Editing a minibinder against a DUF721 domain-containing protein

The target was a DUF721 domain-containing protein from unclassified Candidatus Gracilibacteria, or possibly one domain of it: MRICYFILKSMKLHLSEQKKILFIKTSVWNSIKNIFQVKKDLDISKYLISIKILENKVIIRTNKPIFNSEAILLEDEIKGEINQKLKKAEIDFEFELIYK

The starting binder was a helical design of 86 residues: DSIAFIRILARLGRLMPKVYKLADEVNSPEGFAAIEKMNNLMDIILDVLKEVLDMIDNKDDPDKIQKGLDKLEKLLDKLEEMIKQN

Backbone model:
């Protein structure tokens, strides 16, 4: 029973971390979509291939070459919205956006 | 009691790989459309783990154990239903 208890607590901790990671990925992409819609009148919902979080890096891969240059130009607004959502959720996450 | 508890752990063990696969699918537009469902799924799993841990803490109280088993069955039924809708 003690071994099962330790395993279950480890699973609970892991799942709580995965839920936090899911929230960060969602906040990032929704912020990017919103800024492009507001500033460029462009729906980028279909562009996303993947979002990966590696340490302090949020790596965004898309299927549109021009997305990366446009996102760099809007980076301050994008990060501002992401940070607002993370602060509201009490998530302390320092990050760098990397477009691929 | 022990048999029922082991069956519940086995159900959870079969369901967890599917949950992890769903969490990874947030990398695509289809995954983002299911975000509310995914958050609800994760909440149910955390509730399952809480009930299992509570049962371990109350192992000597038969009434609490039976209530915990009943709650766990309902939670796992709900979890399976949500996974099938993905």
């Amino acid at each position: 029973m003690r071994i099962c208890y330790f395993i279950l607590k480890s699973m609970k901790l892991h799942l709580s971390e995965q839920k936090k990671i899911l929230f960060i990925k969602t906040s990032v992409w929704n912020s990017i979509k919103n800024i492009f819609q507001v500033k460029k009148d462009l729906d980028i919902s279909k562009y996303l291939i993947s979002i990966k979080i590696l340490e302090n890096k949020v790596i965004i891969r898309t299927n549109k070459p021009i997305f990366n240059s446009e996102a760099i130009l809007l980076e301050d607004e994008i990060k501002g919205e992401i940070n607002q959502k993370l602060k509201k959720a009490e998530i302390d996450f320092e990050f760098e956006l990397i477009y691929k | 009691d022990s048999i029922a508890f082991i069956r519940i752990l086995a159900r959870l063990g079969r369901l967890m790989p599917k949950v992890y696969k769903l969490a990874d699918e947030v990398n695509s537009p289809e995954g983002f459309a299911a975000i509310e469902k995914m958050n609800n799924l994760m909440d149910i799993i955390l509730d399952v783990l809480k009930e299992v841990l509570d049962m371990i803490d109350n192992k000597d109280d038969p009434d609490k154990i039976q209530k915990g088993l009943d709650k766990l069955e309902k939670l796992l039924d709900k979890l399976e239903e949500m996974i099938k809708q993905n």

The site was a mostly helical surface of the target, where nonpolar residues such as Leu8, Met11, Leu15 and Leu22 lay among Lys12, Lys19 and Lys25, near a short strand. All structures and binding outcomes described here were computed, and none was measured. Each round tested edits on the best design so far, called the parent sequence. The starting design could not be placed reliably on the target, so its contacts were unknown.

The first round tried Met38Phe in the binder's second helix. Relative to the parent sequence, it made the predicted interaction neither stronger nor weaker. Exchanging a flexible side chain for an aromatic ring left the placement uncertain.

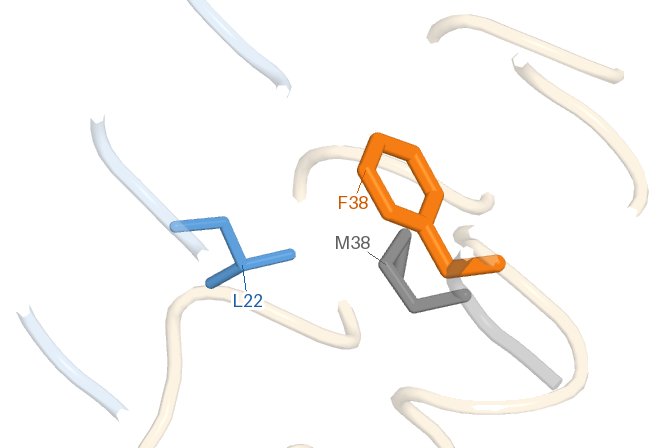
Met38Phe is shown with the old side chain in gray, the new one in orange and target Leu22 in blue. Throughout, dashed lines are the polar contacts of just the one model drawn; the description keeps to bonds found in a majority of the models.

Round two replaced two leucines of the same helix with Leu49Tyr/Leu53Met. This variant was predicted to perform worse than the parent sequence. No dependable structure emerged, and the effects of the two edits could not be separated.

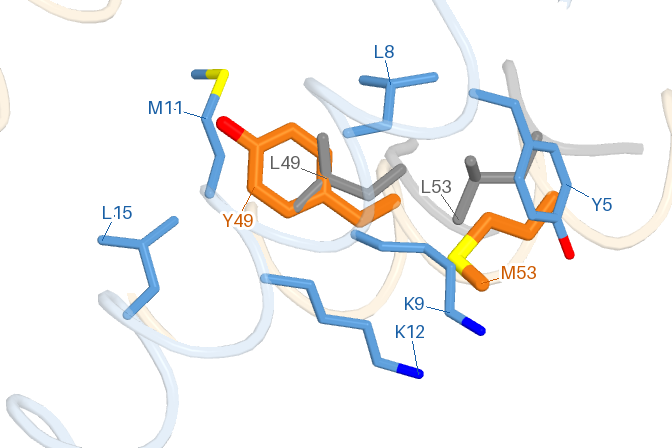
Leu49Tyr/Leu53Met is shown with target Tyr5, Leu8, Met11 and Lys12.

In round three, Tyr20Phe removed a hydroxyl group from the binder's first helix. Modelled binding was on par with that of the parent sequence. The new ring grazed target Leu15, apparently too lightly to matter.

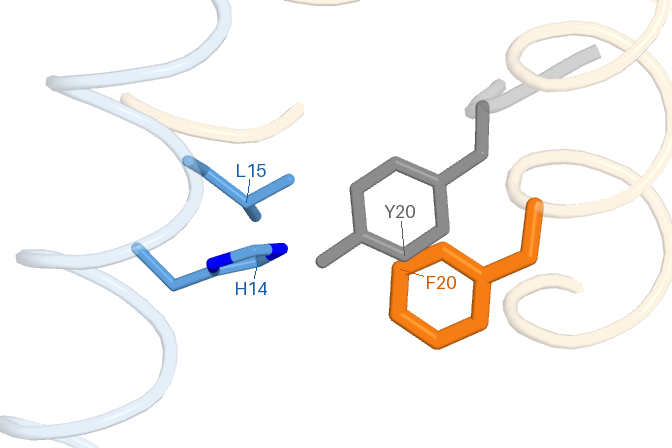
Tyr20Phe is shown with target His14 and Leu15.

Round four put a larger, aromatic residue into the second helix with Ile56Tyr. In the model, the binder appeared no better or worse at binding, and its position remained unresolved.

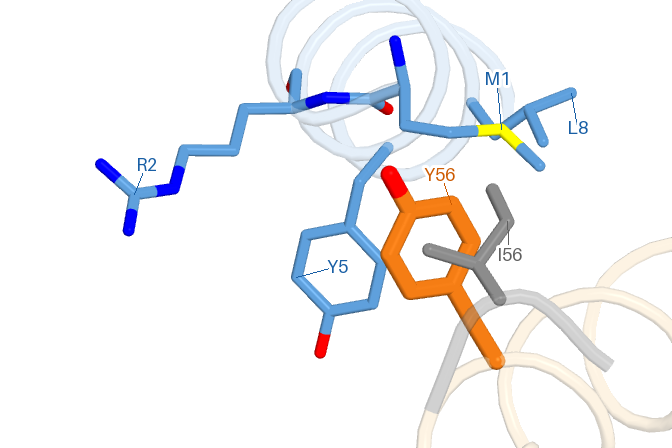
Ile56Tyr is shown with target Met1, Arg2, Tyr5 and Leu8.

Round five tested Phe32Leu, early in that helix. By the prediction, it probably made no difference to binding. The new leucine rested against target Leu48, suggesting that a smaller nonpolar group could serve at this stage.

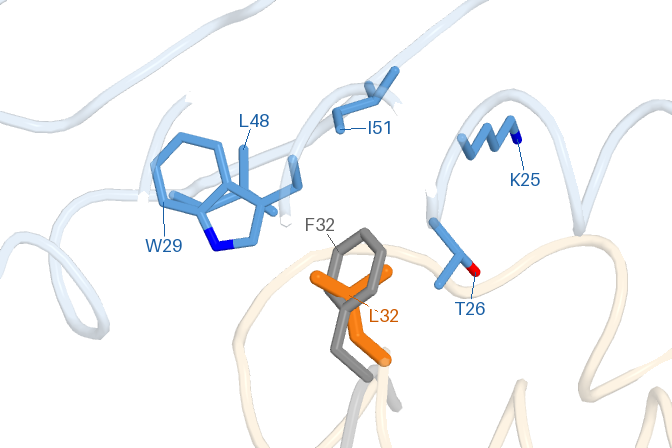
Phe32Leu is shown with target Lys25, Trp29 and Leu48.

Round six shortened a side chain of the first helix with Met16Val. The computed interaction was neither stronger nor weaker than the parent sequence's, with no trustworthy contacts to interpret.

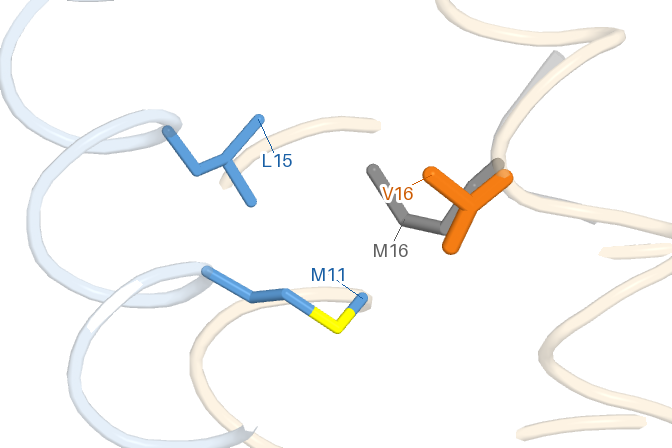
Met16Val is shown with target Met11 and Leu15.

Round seven returned to the second helix with Leu49His. The variant was predicted to perform worse than the parent sequence, and still had no settled placement. Histidine and the earlier tyrosine both brought rings with polar atoms, so this position may prefer a purely nonpolar side chain.

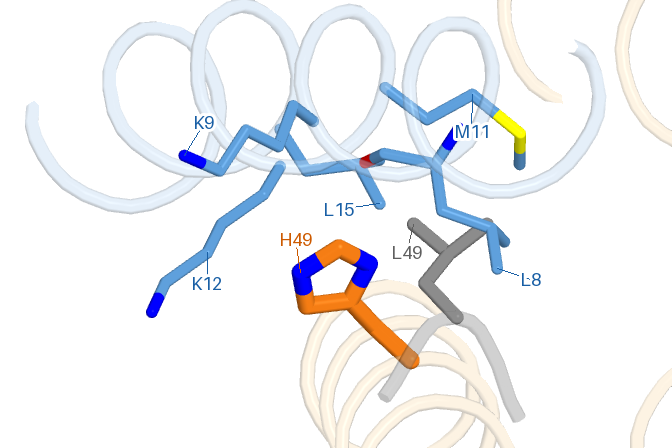
Leu49His is shown with target Leu8, Met11, Lys12 and Leu15.

Round eight applied Glu36Asp/Lys67Ala, in the second and third helices. Predicted binding was better, and this variant became the parent sequence. The binder now took a defined position, with its Asp36 brushing target Thr26 and its Ala67 making no consistent contact. Such sparse contacts did not explain the gain. Losing a positive charge may have suited the lysine-rich target, but neither edit was tested alone.

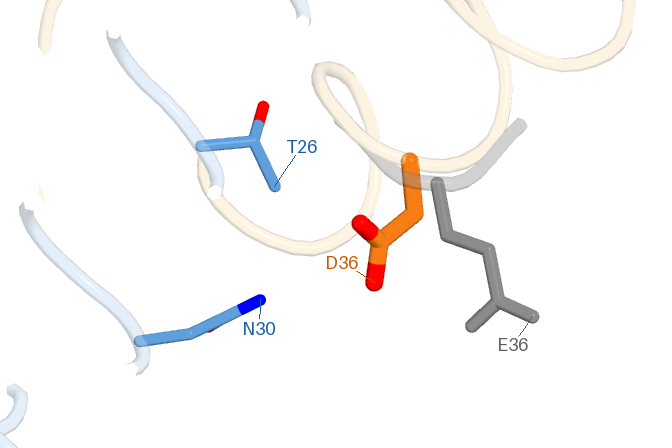
Glu36Asp is shown with target Thr26 and Asn30, the old binder overlaid on the new pose.

In round nine, Met16Phe replaced a first-helix methionine that lay against target Met11. The modelled binder appeared no better or worse at binding. Phenylalanine kept that contact and also reached target Leu15, a reminder that an added contact need not bring a benefit.

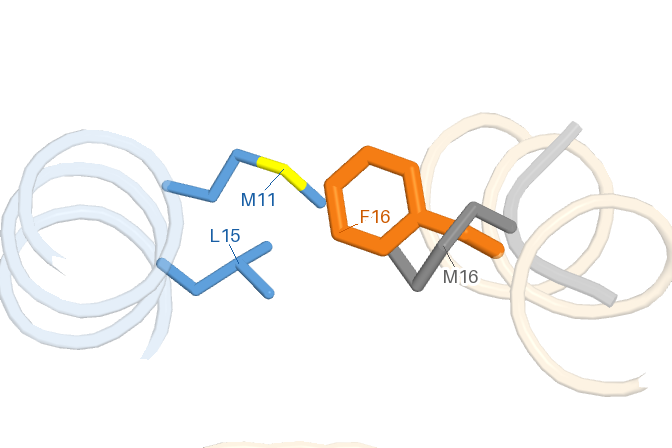
Met16Phe is shown with target Met11 and Leu15.

Round ten tried Ile35Val in the second helix, where isoleucine touched target Thr26. It probably made no difference to predicted binding. Valine met both Leu22 and Thr26 of the target, and binder Met42 gained contact with target Gln18. Either branched side chain seemed adequate.

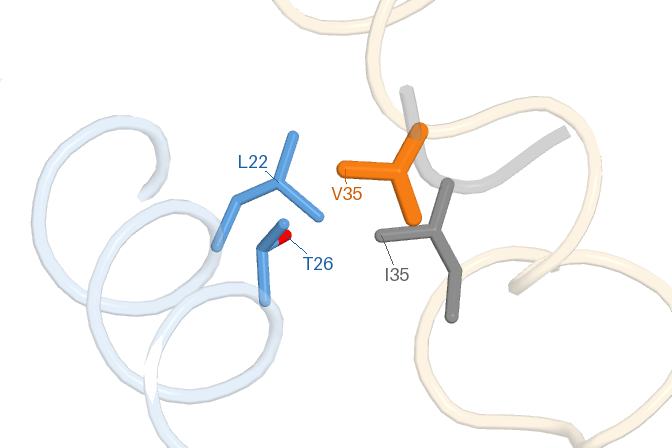
Ile35Val is shown with target Leu22 and Thr26.

In round eleven, Met42Ala shortened a second-helix residue nestled against target Leu15 and Lys19. The predicted interaction was weaker than the parent sequence's, and the binder's placement became uncertain. Alanine was probably too short to reach the leucine and the nonpolar stem of the lysine.

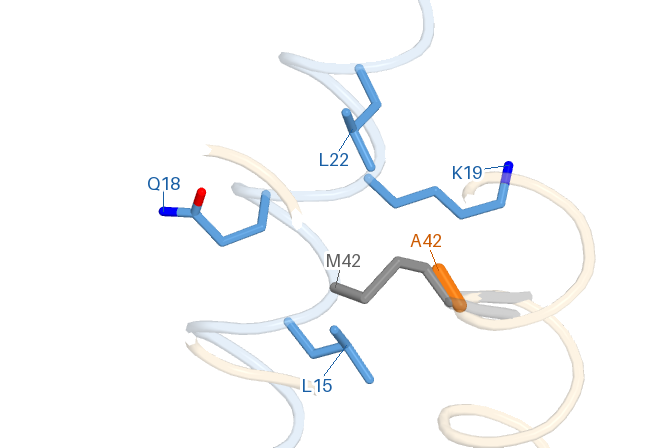
Met42Ala is shown with target Leu15, Gln18, Lys19 and Leu22.

Round twelve reversed a second-helix charge with Lys50Glu, where the lysine skimmed target Lys12. The variant performed worse than the parent sequence in the model. Glutamate likewise only skimmed Lys12, forming no salt bridge. Binder Val52 gained contact with target Leu8, but binder Asp57 lost its hydrogen bond to target Tyr5, which may have been the greater cost.

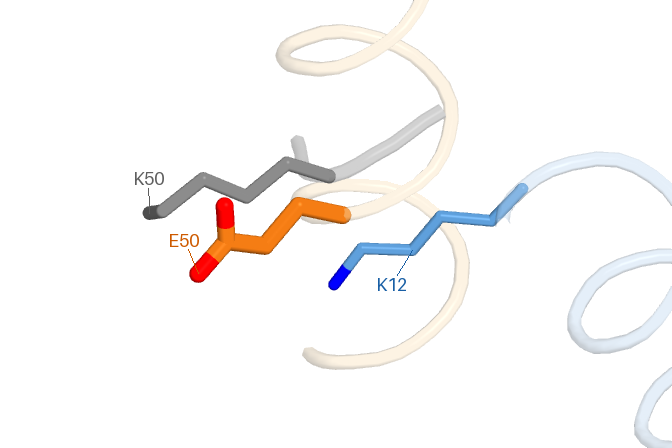
Lys50Glu is shown with target Lys12.

Round thirteen tested Leu9Met/Ile56Val. Binder Leu9, in the first helix, had no consistent partner, while Ile56 leaned on target Met1 and Tyr5. Computed binding was worse than that of the parent sequence, and the complex was no longer well defined. Valine may have filled the space less well, though either edit could have been responsible.

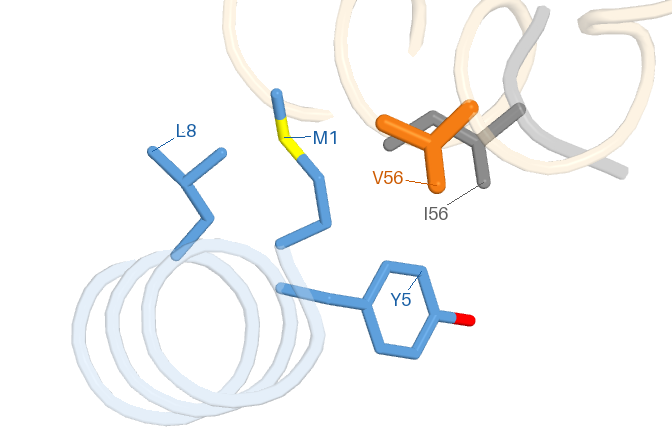
Ile56Val is shown with target Met1, Tyr5 and Leu8.

In round fourteen, Leu9Ala/Val26Ala changed that same leucine and a loop valine resting on target Leu22. In the model, the pair appeared to leave the binder worse at binding. Ala9 had no regular partner and Ala26 scarcely reached Leu22, although binder Asp43 gained packing against target Lys19. The thinner loop contact was a plausible cause, but was not isolated.

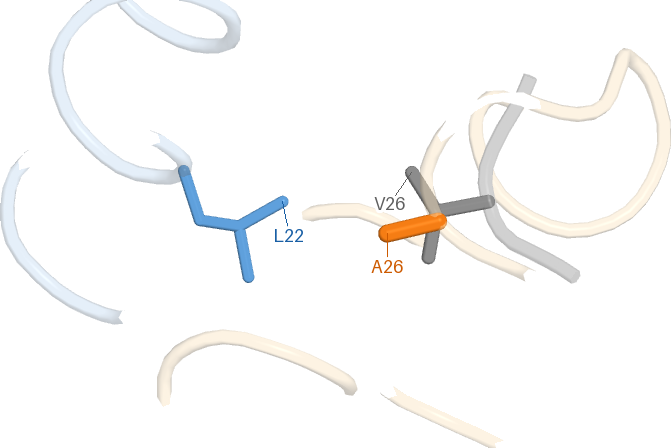
Val26Ala is shown with target Leu22.

Round fifteen tried Leu9Gln/Pro29Ala, changing the leucine again along with a second-helix proline that grazed target Leu48 and Ile49. Together they probably made no difference to predicted binding. The binder shifted, bringing its Gln9 against target Ile3 and Cys4 and leaving Ala29 without a stable contact. Binder Leu12 and Met16 also gained contacts, while packing on target Leu15 and Leu22 was reduced and a salt bridge to Lys19 was lost. Gains and losses may have cancelled.

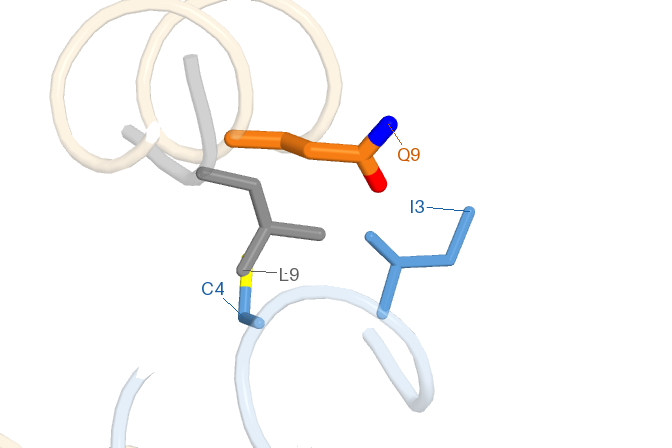
Leu9Gln is shown with target Ile3 and Cys4, the old binder overlaid on the new pose.

Round sixteen tested Pro29Gln/Asn39Trp. Besides that lightly engaged proline, it replaced a second-helix asparagine that touched target Leu22 and hydrogen-bonded to Thr26. The predicted interaction was far weaker than the parent sequence's, with no reliable placement. Bulky tryptophan may have crowded the interface and broken the hydrogen bond, although the proline edit could have contributed.

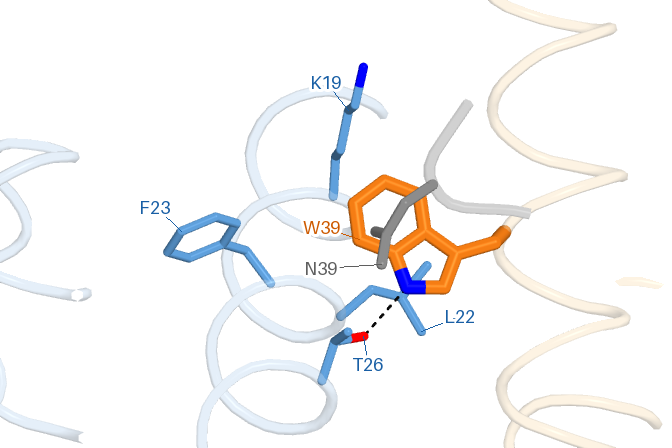
Asn39Trp is shown with target Lys19, Leu22, Phe23 and Thr26.

In round seventeen, Met42Thr replaced the binder methionine lying against target Leu15 and Lys19. The variant was predicted to perform worse than the parent sequence, and its position became unclear. Threonine, like alanine, probably lacked methionine's nonpolar reach.

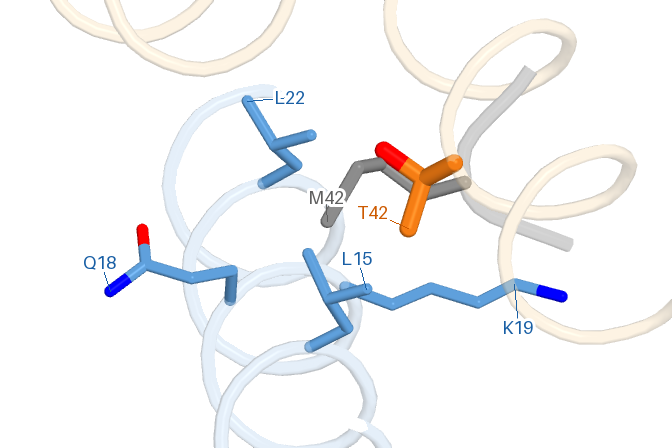
Met42Thr is shown with target Leu15, Gln18, Lys19 and Leu22.

Round eighteen tried Lys37Glu, at a second-helix position with no lasting target contact. Predicted binding was far better than that of the parent sequence, and the edit was kept. Glutamate had no lasting contact either, but the binder shifted. Its Phe5 met target Cys4 and its Leu9 met Ile7 and Met11, while its Val26, Ile35 and Met42 lost their packing on target Leu22, Thr26 and Lys19, respectively. Direct contact could not explain the edit's effect; longer-range attraction to the positively charged target was one possibility.

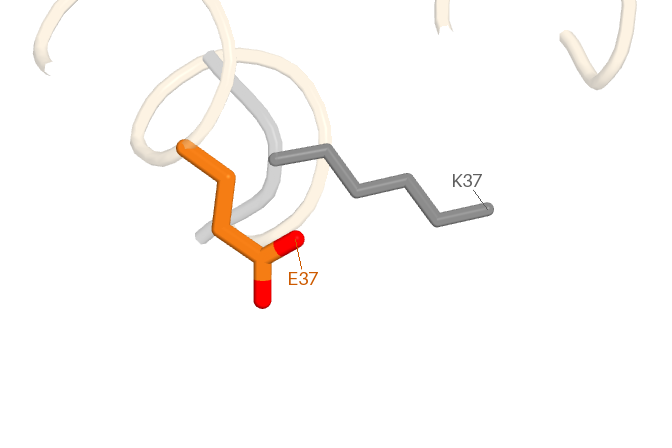
Lys37Glu is shown with the old binder overlaid on the new pose and no target residue near enough to draw.

The best design carried Glu36Asp/Lys37Glu/Lys67Ala and was predicted to bind far better than the start, with a confidently modelled interface: DSIAFIRILARLGRLMPKVYKLADEVNSPEGFAAIDEMNNLMDIILDVLKEVLDMIDNKDDPDKIQAGLDKLEKLLDKLEEMIKQN

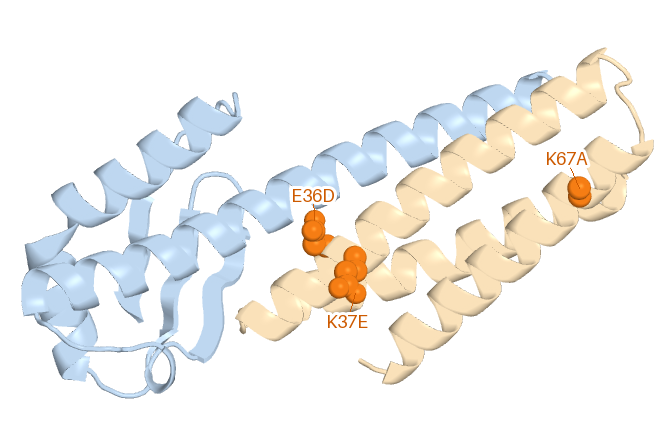
The whole final complex is shown with the target pale blue, the binder pale orange and the changed side chains as orange spheres.

For this target, the predictions favored a nonpolar core bordered by acidic and polar groups. Binder Phe5, Leu9, Met16, Tyr20, Met42, Leu46, Leu49 and Leu53 covered the target surface around Cys4, Leu8, Met11 and Leu15. Binder Phe32 and Ile35 covered target Leu22, and Pro29 and Phe32 met Trp29. At the edges, binder Asp43 formed salt bridges with target Lys12 and Lys19, Asp47 paired with Lys12, and Asp54 hydrogen-bonded to Tyr5. The binder's backbone around its first loop held target Lys25, while its Asn27 hydrogen-bonded to the target strand. Many of these roles were never tested by an edit.

The predictions also favored a long nonpolar side chain at binder position 42, leucine at 49 and glutamate at 37. Positions 16, 20, 32 and 35 tolerated the nonpolar alternatives tried in earlier parent sequences. The models argued against short residues at 42 and, less certainly because the edits were paired, against bulk at 39 or smaller side chains at 26 and 56. Added negative charge depended on location: the same lysine-to-glutamate edit greatly improved predicted binding at 37 and impaired it at 50.